# Minibinder interface replacements against a PIN domain-containing protein

The target was a PIN domain-containing protein from Pseudomonadota.

Target sequence: MQNYPNIKLLLDTHVFLWLMNGENELSIKAKEILEQSLIDGSVAISAISLWEISMLHARERILLNQPCLTWIKRSLEAPGITLYPLTPEVTVESTSLPGGFHGDPADRIIVATARVLGIPLITRDQKILDYGKDNYLHCIKA

Starting binder sequence: MSEAEKKLFEKILKKAEEIAKEKGRSKVTKKDAAEATLELYKESGNPGYGDSAVVYKEVVKELEQ

Structure prediction before any mutation:
Amino acid sequence: MQNYPNIKLLLDTHVFLWLMNGENELSIKAKEILEQSLIDGSVAISAISLWEISMLHARERILLNQPCLTWIKRSLEAPGITLYPLTPEVTVESTSLPGGFHGDPADRIIVATARVLGIPLITRDQKILDYGKDNYLHCIKA
Amino acid sequence: MSEAEKKLFEKILKKAEEIAKEKGRSKVTKKDAAEATLELYKESGNPGYGDSAVVYKEVVKELEQ
């Protein structure tokens, strides 16, 4: 049974892509937070983010510098990154989010993951950021 | 490995050796290489963290021989 003892920051899918591809999209403050959490070994991504990457690639909405499965496997080997699974708790939370969150299924799972773990989510998705302003989760604007 | 990757490999290994020495060890560990990789990424951000991870894995293979 895998333990997840020290996860302290969750990345939205696009933030993970930017990090892995070396894209200079993050604000200075978000970059500093992310880099410190990587050093601490405390960064996670949701398993649903892998599905989103695969869908975006299959739909030709993103380009990867390697075949998709290879890219995913190699990215998960990066120091400081932990893959967090779709647990029963996250699954149920994603369908009962308070306040009427109207995101797609992947967004709901990512938000639910951050809520269940009690950790901040770094994202640029304005719908998720707005949900954080209503105090339903802690967001860090990417 | 490309020439750029070979240069990064040597930088990661050298930095990992420095980290081990600062901690009073002669043996370089996988954790030392992980710390070295993150520090070098922090300094430049190029290549992207995913590409750095590929080179990191080659360093770990070398350390485990």
């Amino acid at each position: 049974m895998q333990n997840y003892p020290n996860i302290k920051l969750l990345l939205d899918t696009h933030v993970f892509l930017w990090l892995m591809n070396g894209e200079n999209e993050l604000s200075i403050k978000a970059k500093e937070i992310l880099e410190q959490s990587l050093i601490d070994g405390s960064v996670a991504i949701s398993a649903i983010s892998l599905w989103e990457i695969s869908m975006l690639h299959a739909r030709e909405r993103i380009l990867l510098n390697q075949p998709c499965l290879t890219w995913i496997k190699r990215s998960l080997e990066a120091p400081g990154i932990t893959l967090y699974p779709l647990t029963p708790e996250v699954t149920v939370e994603s369908t009962s989010l308070p306040g009427g969150f109207h995101g797609d299924p992947a967004d709901r799972i990512i938000v639910a993951t951050a809520r269940v773990l009690g950790i901040p989510l770094i994202t640029r998705d304005q719908k998720i950021l707005d949900y954080g302003k209503d105090n339903y989760l802690h967001c860090i604007k990417a | 490995m490309s020439e750029a990757e070979k240069k990064l490999f040597e930088k990661i290994l050298k930095k990992a050796e420095e980290i081990a020495k600062e901690k009073g060890r002669s043996k370089v560990t996988k954790k030392d290489a992980a710390e070295a990789t993150l520090e070098l990424y922090k300094e430049s951000g190029n290549p992207g963290y995913g590409d750095s991870a590929v080179v990191y894995k080659e360093v770990v293979k070398e350390l485990e021989q």

All structures and binding outcomes here were computed predictions, with none measured experimentally.

## Helix 2 and neighboring helix 3 positions

The first candidate, Ala34Pro + Lys42Glu in binder helix 2, ranked worse than the starting design. Ala34 had packed on target Pro79 and Lys42 on target Glu35 and Ile39, but the candidate could not be placed reliably. Proline may have distorted the helix, or glutamate may have repelled target Glu35.

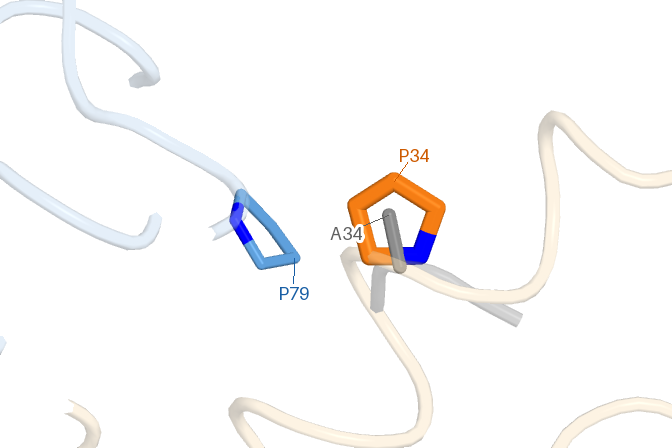
Ala34Pro, overlaid on the earlier pose near target Pro79, with the old side chain gray, the new one orange and target residues blue. Dashes in these pictures mark polar contacts in a single prediction; a bond that most other predictions lack is treated as absent in the text.

With Leu38Glu + Tyr41Trp + Val54Phe, predicted binding was essentially unchanged. In helix 2, Glu38 kept target Ile39 and exchanged target Leu38 for Pro79, while the larger Trp41 extended from target Leu19 to Glu35 and Leu38. In helix 3, Phe54 packed on target Arg74 as valine had. Gains and losses may have offset each other.

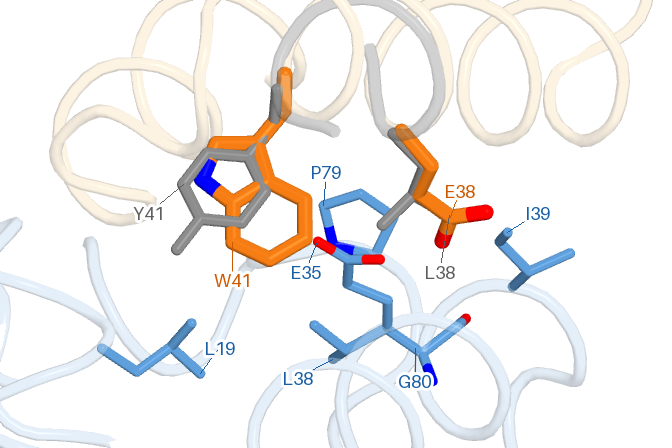
Leu38Glu and Tyr41Trp beside target Leu19, Glu35, Leu38, Ile39 and Pro79.

Leu38Lys + Ala53Lys ranked far worse, and its binding mode was uncertain. Binder Leu38 had rested on target Leu38 and Ile39, and Ala53, in helix 3, on target Ala78. Long, positively charged side chains plausibly suited one or both nonpolar sites poorly.

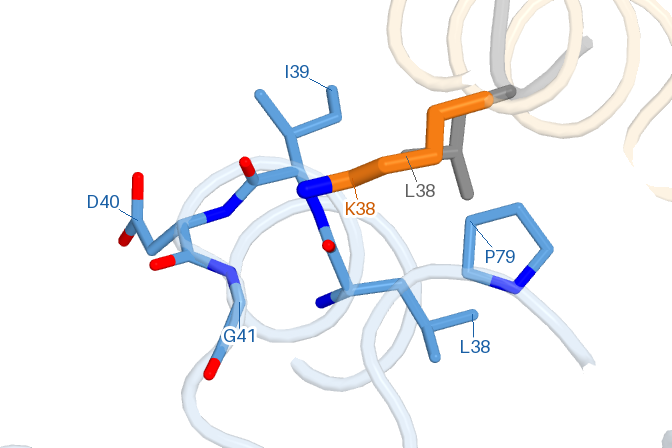
Leu38Lys, overlaid on the earlier pose near target Leu38, Ile39 and Pro79.

Tyr41His + Tyr49Ala was predicted to destabilize the complex, and no dependable pose emerged. Tyr41 had packed on target Leu19. Tyr49, in helix 3, had packed on target Leu19, Met20, Leu38, Ala78 and Pro79 and hydrogen-bonded to the Pro79 backbone. Losing that ring was a likely cause, although the replacements were not separated.

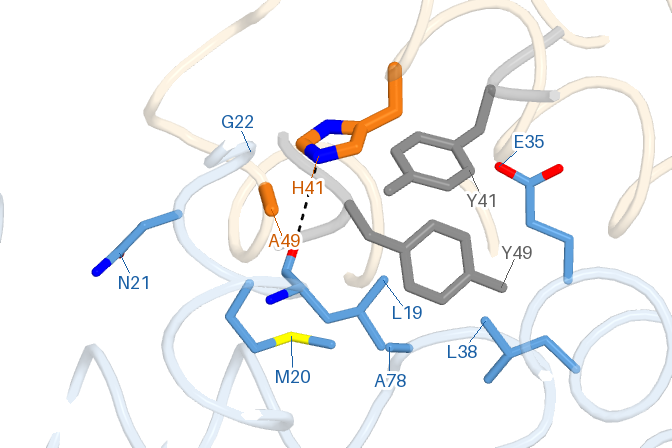
Tyr49Ala and Tyr41His near target Leu19, Met20, Leu38 and Ala78.

Predicted binding was greatly reduced by Leu38Phe + Tyr49Gly + Lys57Tyr, which left the binder's placement unresolved. Glycine removed the Tyr49 ring and could also have loosened helix 3. Added bulk at binder position 38, or loss of the helix 3 lysine that lay against target Glu77, may have contributed.

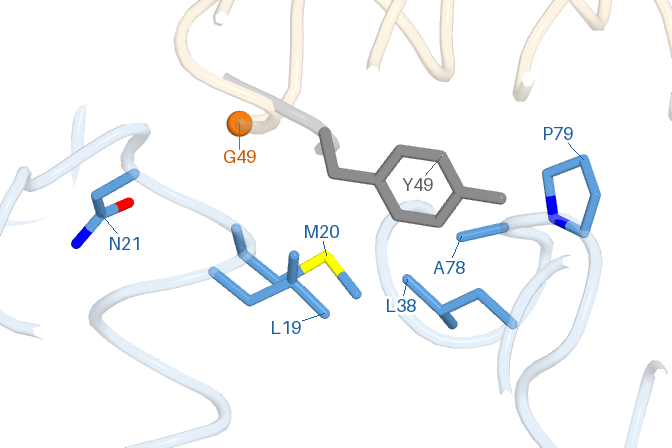
Tyr49Gly, overlaid on the earlier pose near target Leu19, Met20, Ala78 and Pro79.

## The connecting loop and the face of helix 3

Asn46His + Gly50Leu ranked far better and became the best design so far. Asn46, in the loop between helices 2 and 3, had made no steady contact, whereas His46 packed on target Lys31 and hydrogen-bonded to Glu35. In helix 3, Leu50 kept glycine's backbone hydrogen bond to target Met20 and added packing on Met20, Trp71, Arg74 and Ser75, apparently filling a vacant, partly hydrophobic site. Either replacement could have driven the gain, which came despite the loss of a hydrogen bond from binder Asp51 to target Asn65.

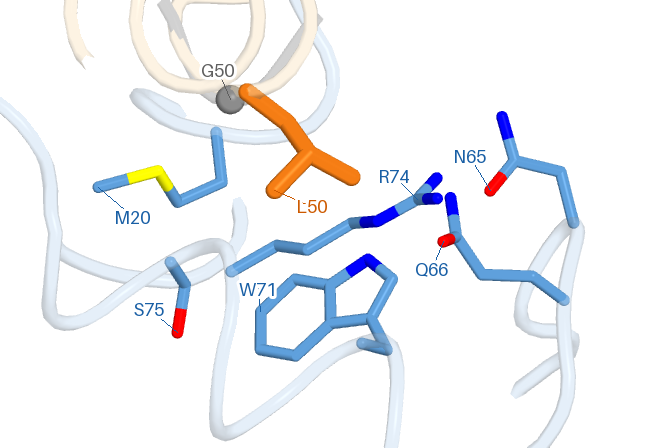
Gly50Leu beside target Met20, Trp71, Arg74 and Ser75.

Against this new reference, Ala53Lys + Val54Ile ranked far worse and could not be positioned with confidence. Ala53 had packed on target Ala78 and Val54 on Arg74. Since even phenylalanine had been accommodated at position 54 earlier, the lysine was the likelier problem.

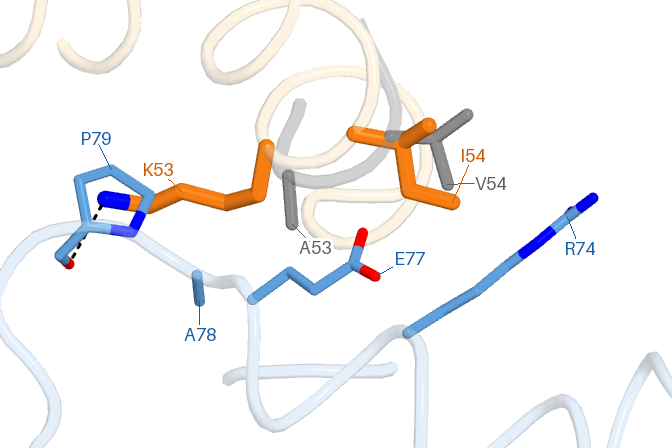
Ala53Lys and Val54Ile near target Arg74, Glu77 and Ala78.

Ala34Thr + Tyr49Asn was predicted to destabilize the complex severely, and no clear pose was found. Ala34 had only grazed target Pro79, while Tyr49 had spanned the nonpolar patch around Leu19, Met20 and Pro79. A short, polar asparagine was probably unable to cover that surface.

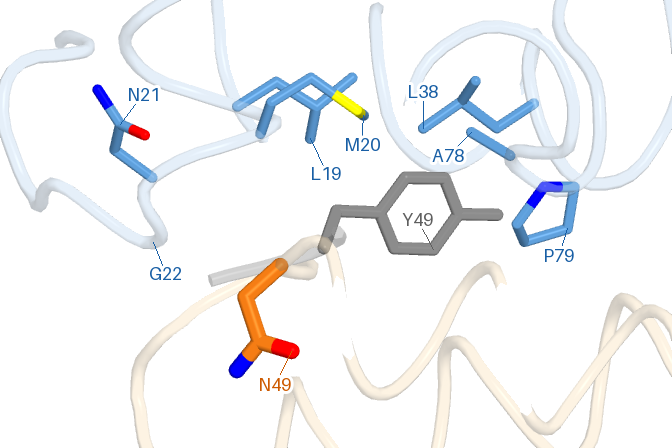
Tyr49Asn near target Leu19, Met20, Leu38, Ala78 and Pro79.

Tyr49Phe + Ala53Ile reduced predicted binding. Phe49 retained backbone hydrogen bonds to target Leu19 and Met20, but it lacked the hydroxyl for bonding to the Pro79 backbone and no longer packed on target Leu38 or Ala78. Ile53 reached beyond Ala78 to target Met20 and Glu77, and binder Thr37 lost contact with Pro79. The missing hydroxyl, the extra bulk or both may have unsettled the fit.

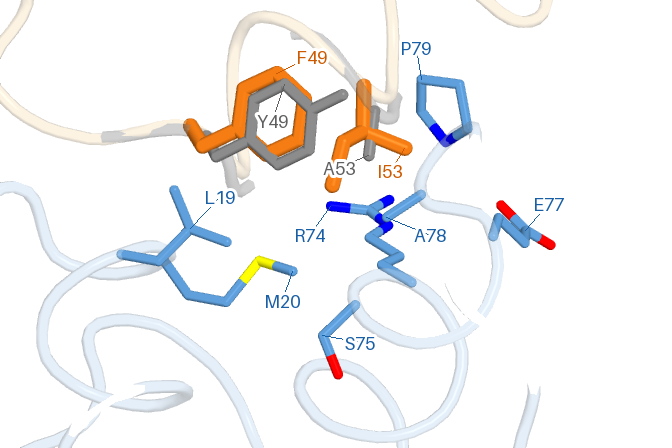
Tyr49Phe and Ala53Ile beside target Leu19, Met20, Glu77, Ala78 and Pro79.

## The helices around target Met20 and Pro79

Leu38Ile + Lys57Tyr ranked about level with the best design so far. Ile38 preserved packing on target Leu38 and Ile39 and added Pro79, while Tyr57 lay against target Glu77 as lysine had. Binder His46 lost its packing on Lys31. The positive charge at position 57 thus appeared dispensable.

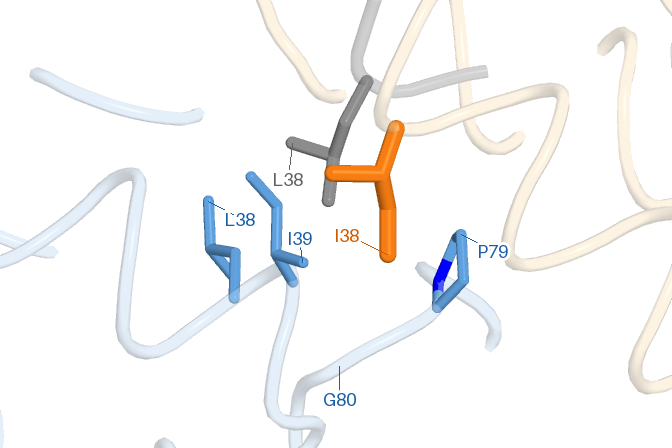
Leu38Ile beside target Leu38, Ile39 and Pro79.

Tyr49Phe + Leu50Phe + Ala53Tyr ranked far worse, with no trustworthy placement. It removed the Tyr49 hydroxyl and introduced rings where Leu50 had met target Met20 and Trp71 and where Ala53 had met Ala78. Crowding along helix 3 was a plausible explanation.

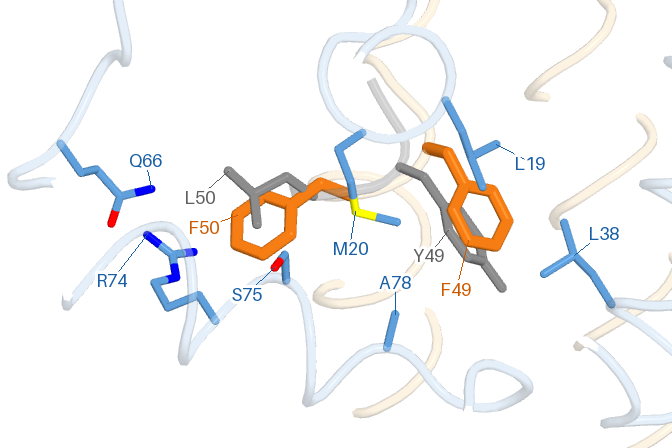
Tyr49Phe and Leu50Phe near target Leu19, Met20, Arg74 and Ser75.

Ala34His + Pro47Gly improved predicted binding, and both replacements were carried forward. Where alanine had only brushed target Pro79, His34 packed on it and hydrogen-bonded to the backbone of target Leu38, a combination suited to a small polar ring. In the loop, Gly47 stayed in marginal contact with target Gly22, as proline had. The new contacts pointed to histidine, but a benefit from loop flexibility was not excluded.

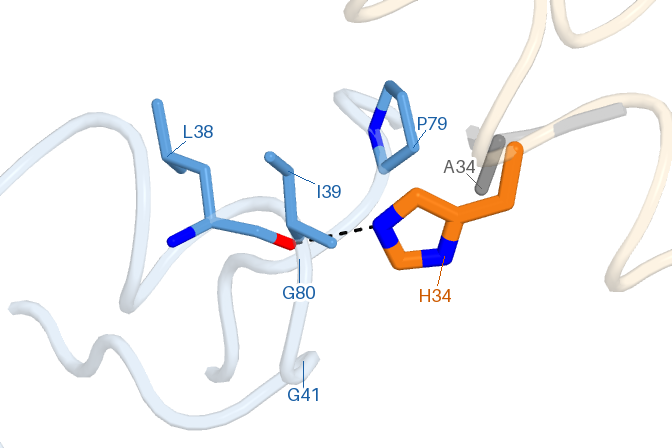
Ala34His beside target Leu38, Ile39 and Pro79.

Predicted binding fell sharply with Tyr49Glu + Ala53Lys, and the pose became indeterminate. Both replacements put charges against nonpolar target surface: the patch under Tyr49, which now included Ile81, and Ala78 opposite position 53. Burying either charge would probably have been costly.

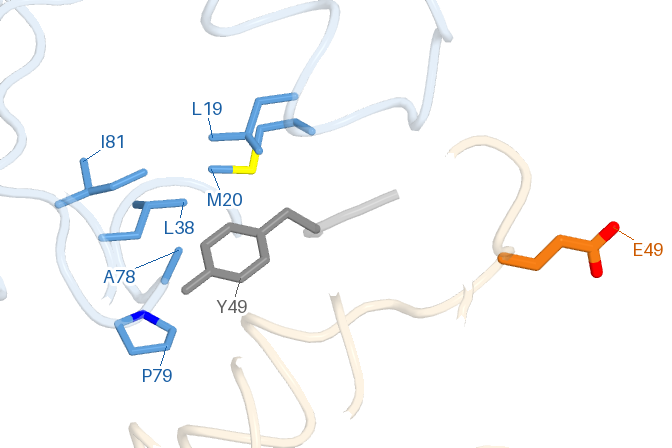
Tyr49Glu, overlaid on the earlier pose near target Leu19, Met20, Pro79 and Ile81.

## The loop and its flanking helices

Gly47Pro + Tyr49Phe + Ala53Tyr ranked far worse and yielded no reliable arrangement. Proline, beside target Gly22, had been compatible with earlier poses. Suspicion therefore fell on the loss of the Tyr49 hydrogen bond to target Pro79 and on the large ring facing Ala78.

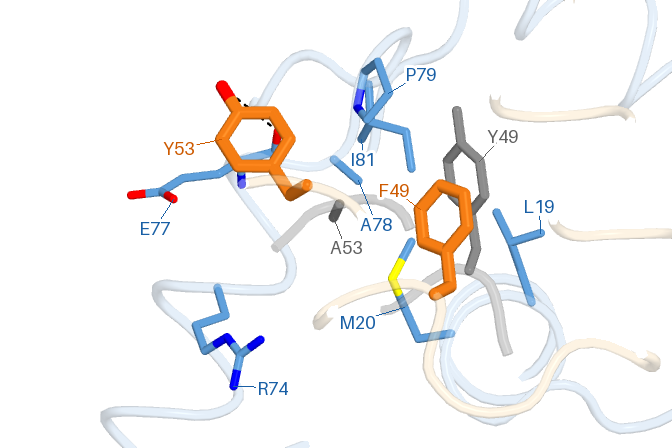
Tyr49Phe and Ala53Tyr near target Leu19, Met20, Glu77, Ala78 and Pro79.

Gly48Pro + Leu50Glu + Ala53Leu was predicted to destabilize the complex greatly, leaving its geometry in doubt. Gly48, in the loop, had skimmed target Leu19 through Gly22, and proline may have restricted the backbone there. Glutamate also replaced Leu50's hydrophobic contact with target Met20 and Trp71, and leucine again enlarged position 53.

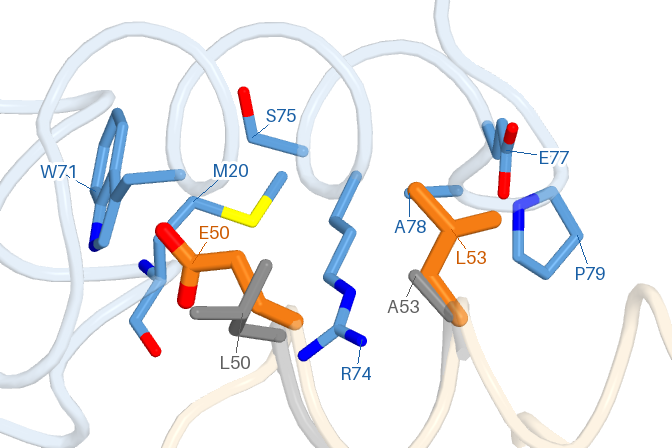
Leu50Glu and Ala53Leu, overlaid on the earlier pose near target Met20, Trp71, Arg74 and Ala78.

Leu38Val + Gly48Ser + Ser52Thr ranked better and became the best design so far. The smaller Val38 still packed on target Leu38 and Ile39, though it gave up a contact that leucine had by then made with Pro79. Ser48 turned a glancing loop contact into a hydrogen bond with the target Met20 backbone. Position 52, in helix 3, had no steady contact before or after. The serine bond was a plausible but unisolated source of the gain.

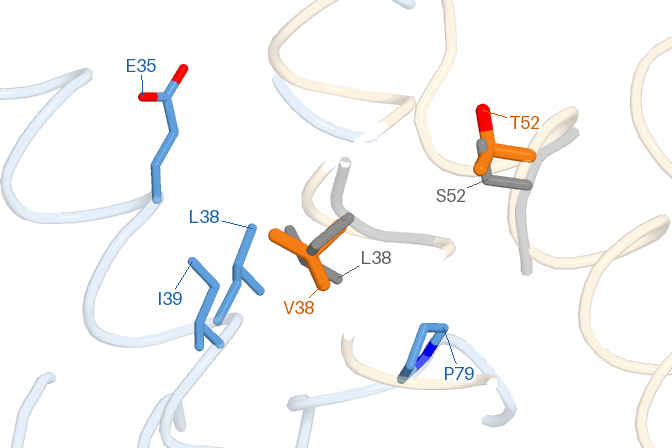
Leu38Val and Ser52Thr, with target Glu35, Leu38, Ile39 and Pro79.

Lys42Arg + Tyr56Val greatly reduced predicted binding. Arg42 kept lysine's packing on target Glu35 and added a salt bridge, and Val56, in helix 3, still touched target Pro79. However, binder His34 lost its hydrogen bond to target Leu38, and His46 lost its packing on Lys31. Valine may have supported Pro79 less well than tyrosine, but the contacts did not fully explain so large a decline.

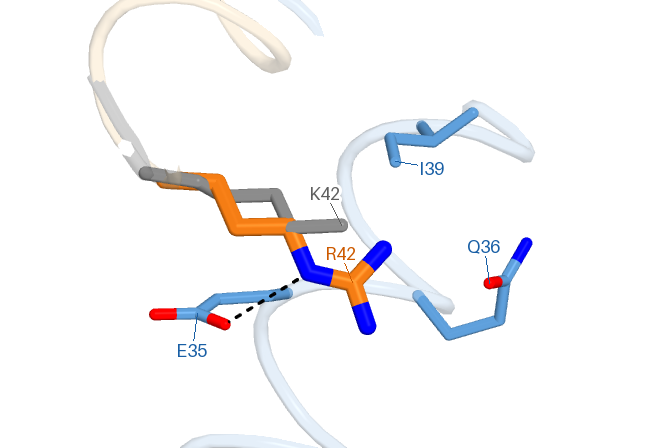
Lys42Arg beside target Glu35, Gln36 and Ile39.

The loop candidate Gly47Asn + Ser48Trp ranked far worse. Asn47 gained packing and a backbone hydrogen bond with target Gly22, plus a hydrogen bond to Lys31. Trp48 packed on Gly22 but lacked serine's bond to Met20, and binder His46 lost its contacts with target Lys31 and Glu35. The larger residues seemed to have traded existing loop anchors for less useful ones.

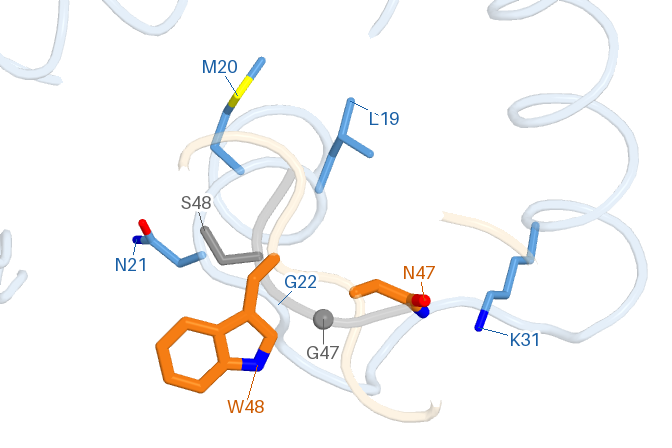
Gly47Asn and Ser48Trp beside target Met20, Asn21, Gly22 and Lys31.

His34Tyr + Val38Tyr was predicted to destabilize the complex substantially, and the binder had no well-defined position. Tyrosine may have been too long to reproduce the His34 bond to the target Leu38 backbone, or too bulky for the Val38 site on target Leu38 and Ile39.

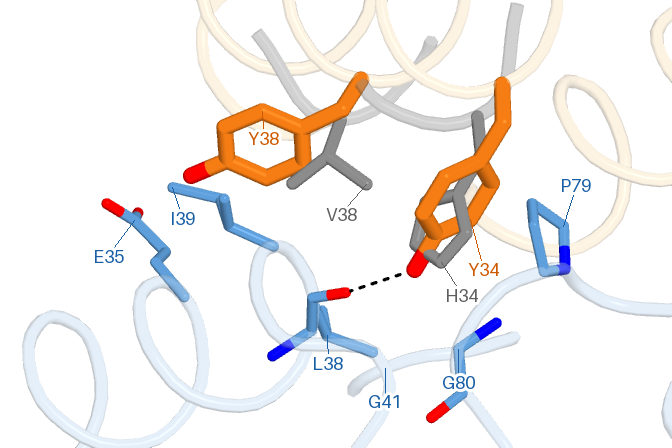
His34Tyr and Val38Tyr near target Leu38, Ile39, Gly41 and Pro79.

## The resulting complex

The best design overall carried Ala34His + Leu38Val + Asn46His + Pro47Gly + Gly48Ser + Gly50Leu + Ser52Thr. It ranked far better than the starting design, and its interface was predicted with confidence.

Final binder sequence: MSEAEKKLFEKILKKAEEIAKEKGRSKVTKKDAHEATVELYKESGHGSYLDTAVVYKEVVKELEQ

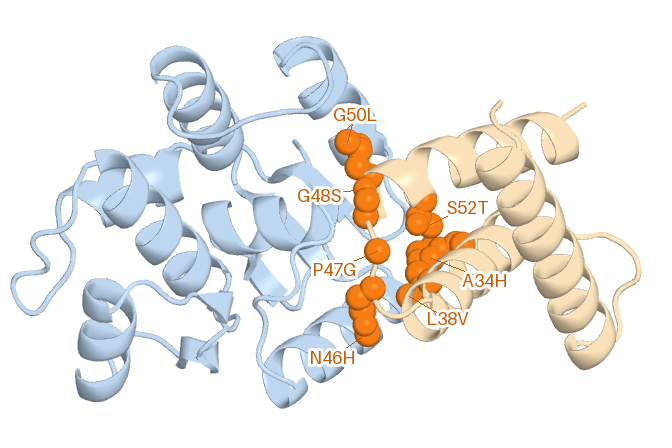
The final complex, with the target pale blue, the binder pale orange and side chains that differ from the start as orange spheres.

## What the target wants from a binder

The predictions favored a hydrophobic center on helix 3: tyrosine at binder position 49, covering target Leu19, Met20, Leu38, Ala78 and Pro79 and bonding to the Pro79 backbone; leucine at 50, against Met20 and Trp71; and alanine at 53, opposite Ala78.

Around this center, they favored histidine at 34 for the target Leu38 backbone, histidine at 46 for Lys31 and Glu35, and a small hydrogen-bonding serine at 48 for the Met20 backbone. Valine suited position 38, while Tyr41, Lys42 and Tyr56 were retained against target Leu19, Glu35 and Pro79, respectively. Positions 54 and 57 appeared more permissive.

The predictions argued against replacing Tyr49, enlarging Ala53, putting charge into the hydrophobic center, or adding bulky rings at 38, 48 or 50. Because replacements always came in groups, these single-position preferences remained inferences. A new salt bridge or hydrogen bond did not ensure better predicted binding when existing anchors were lost.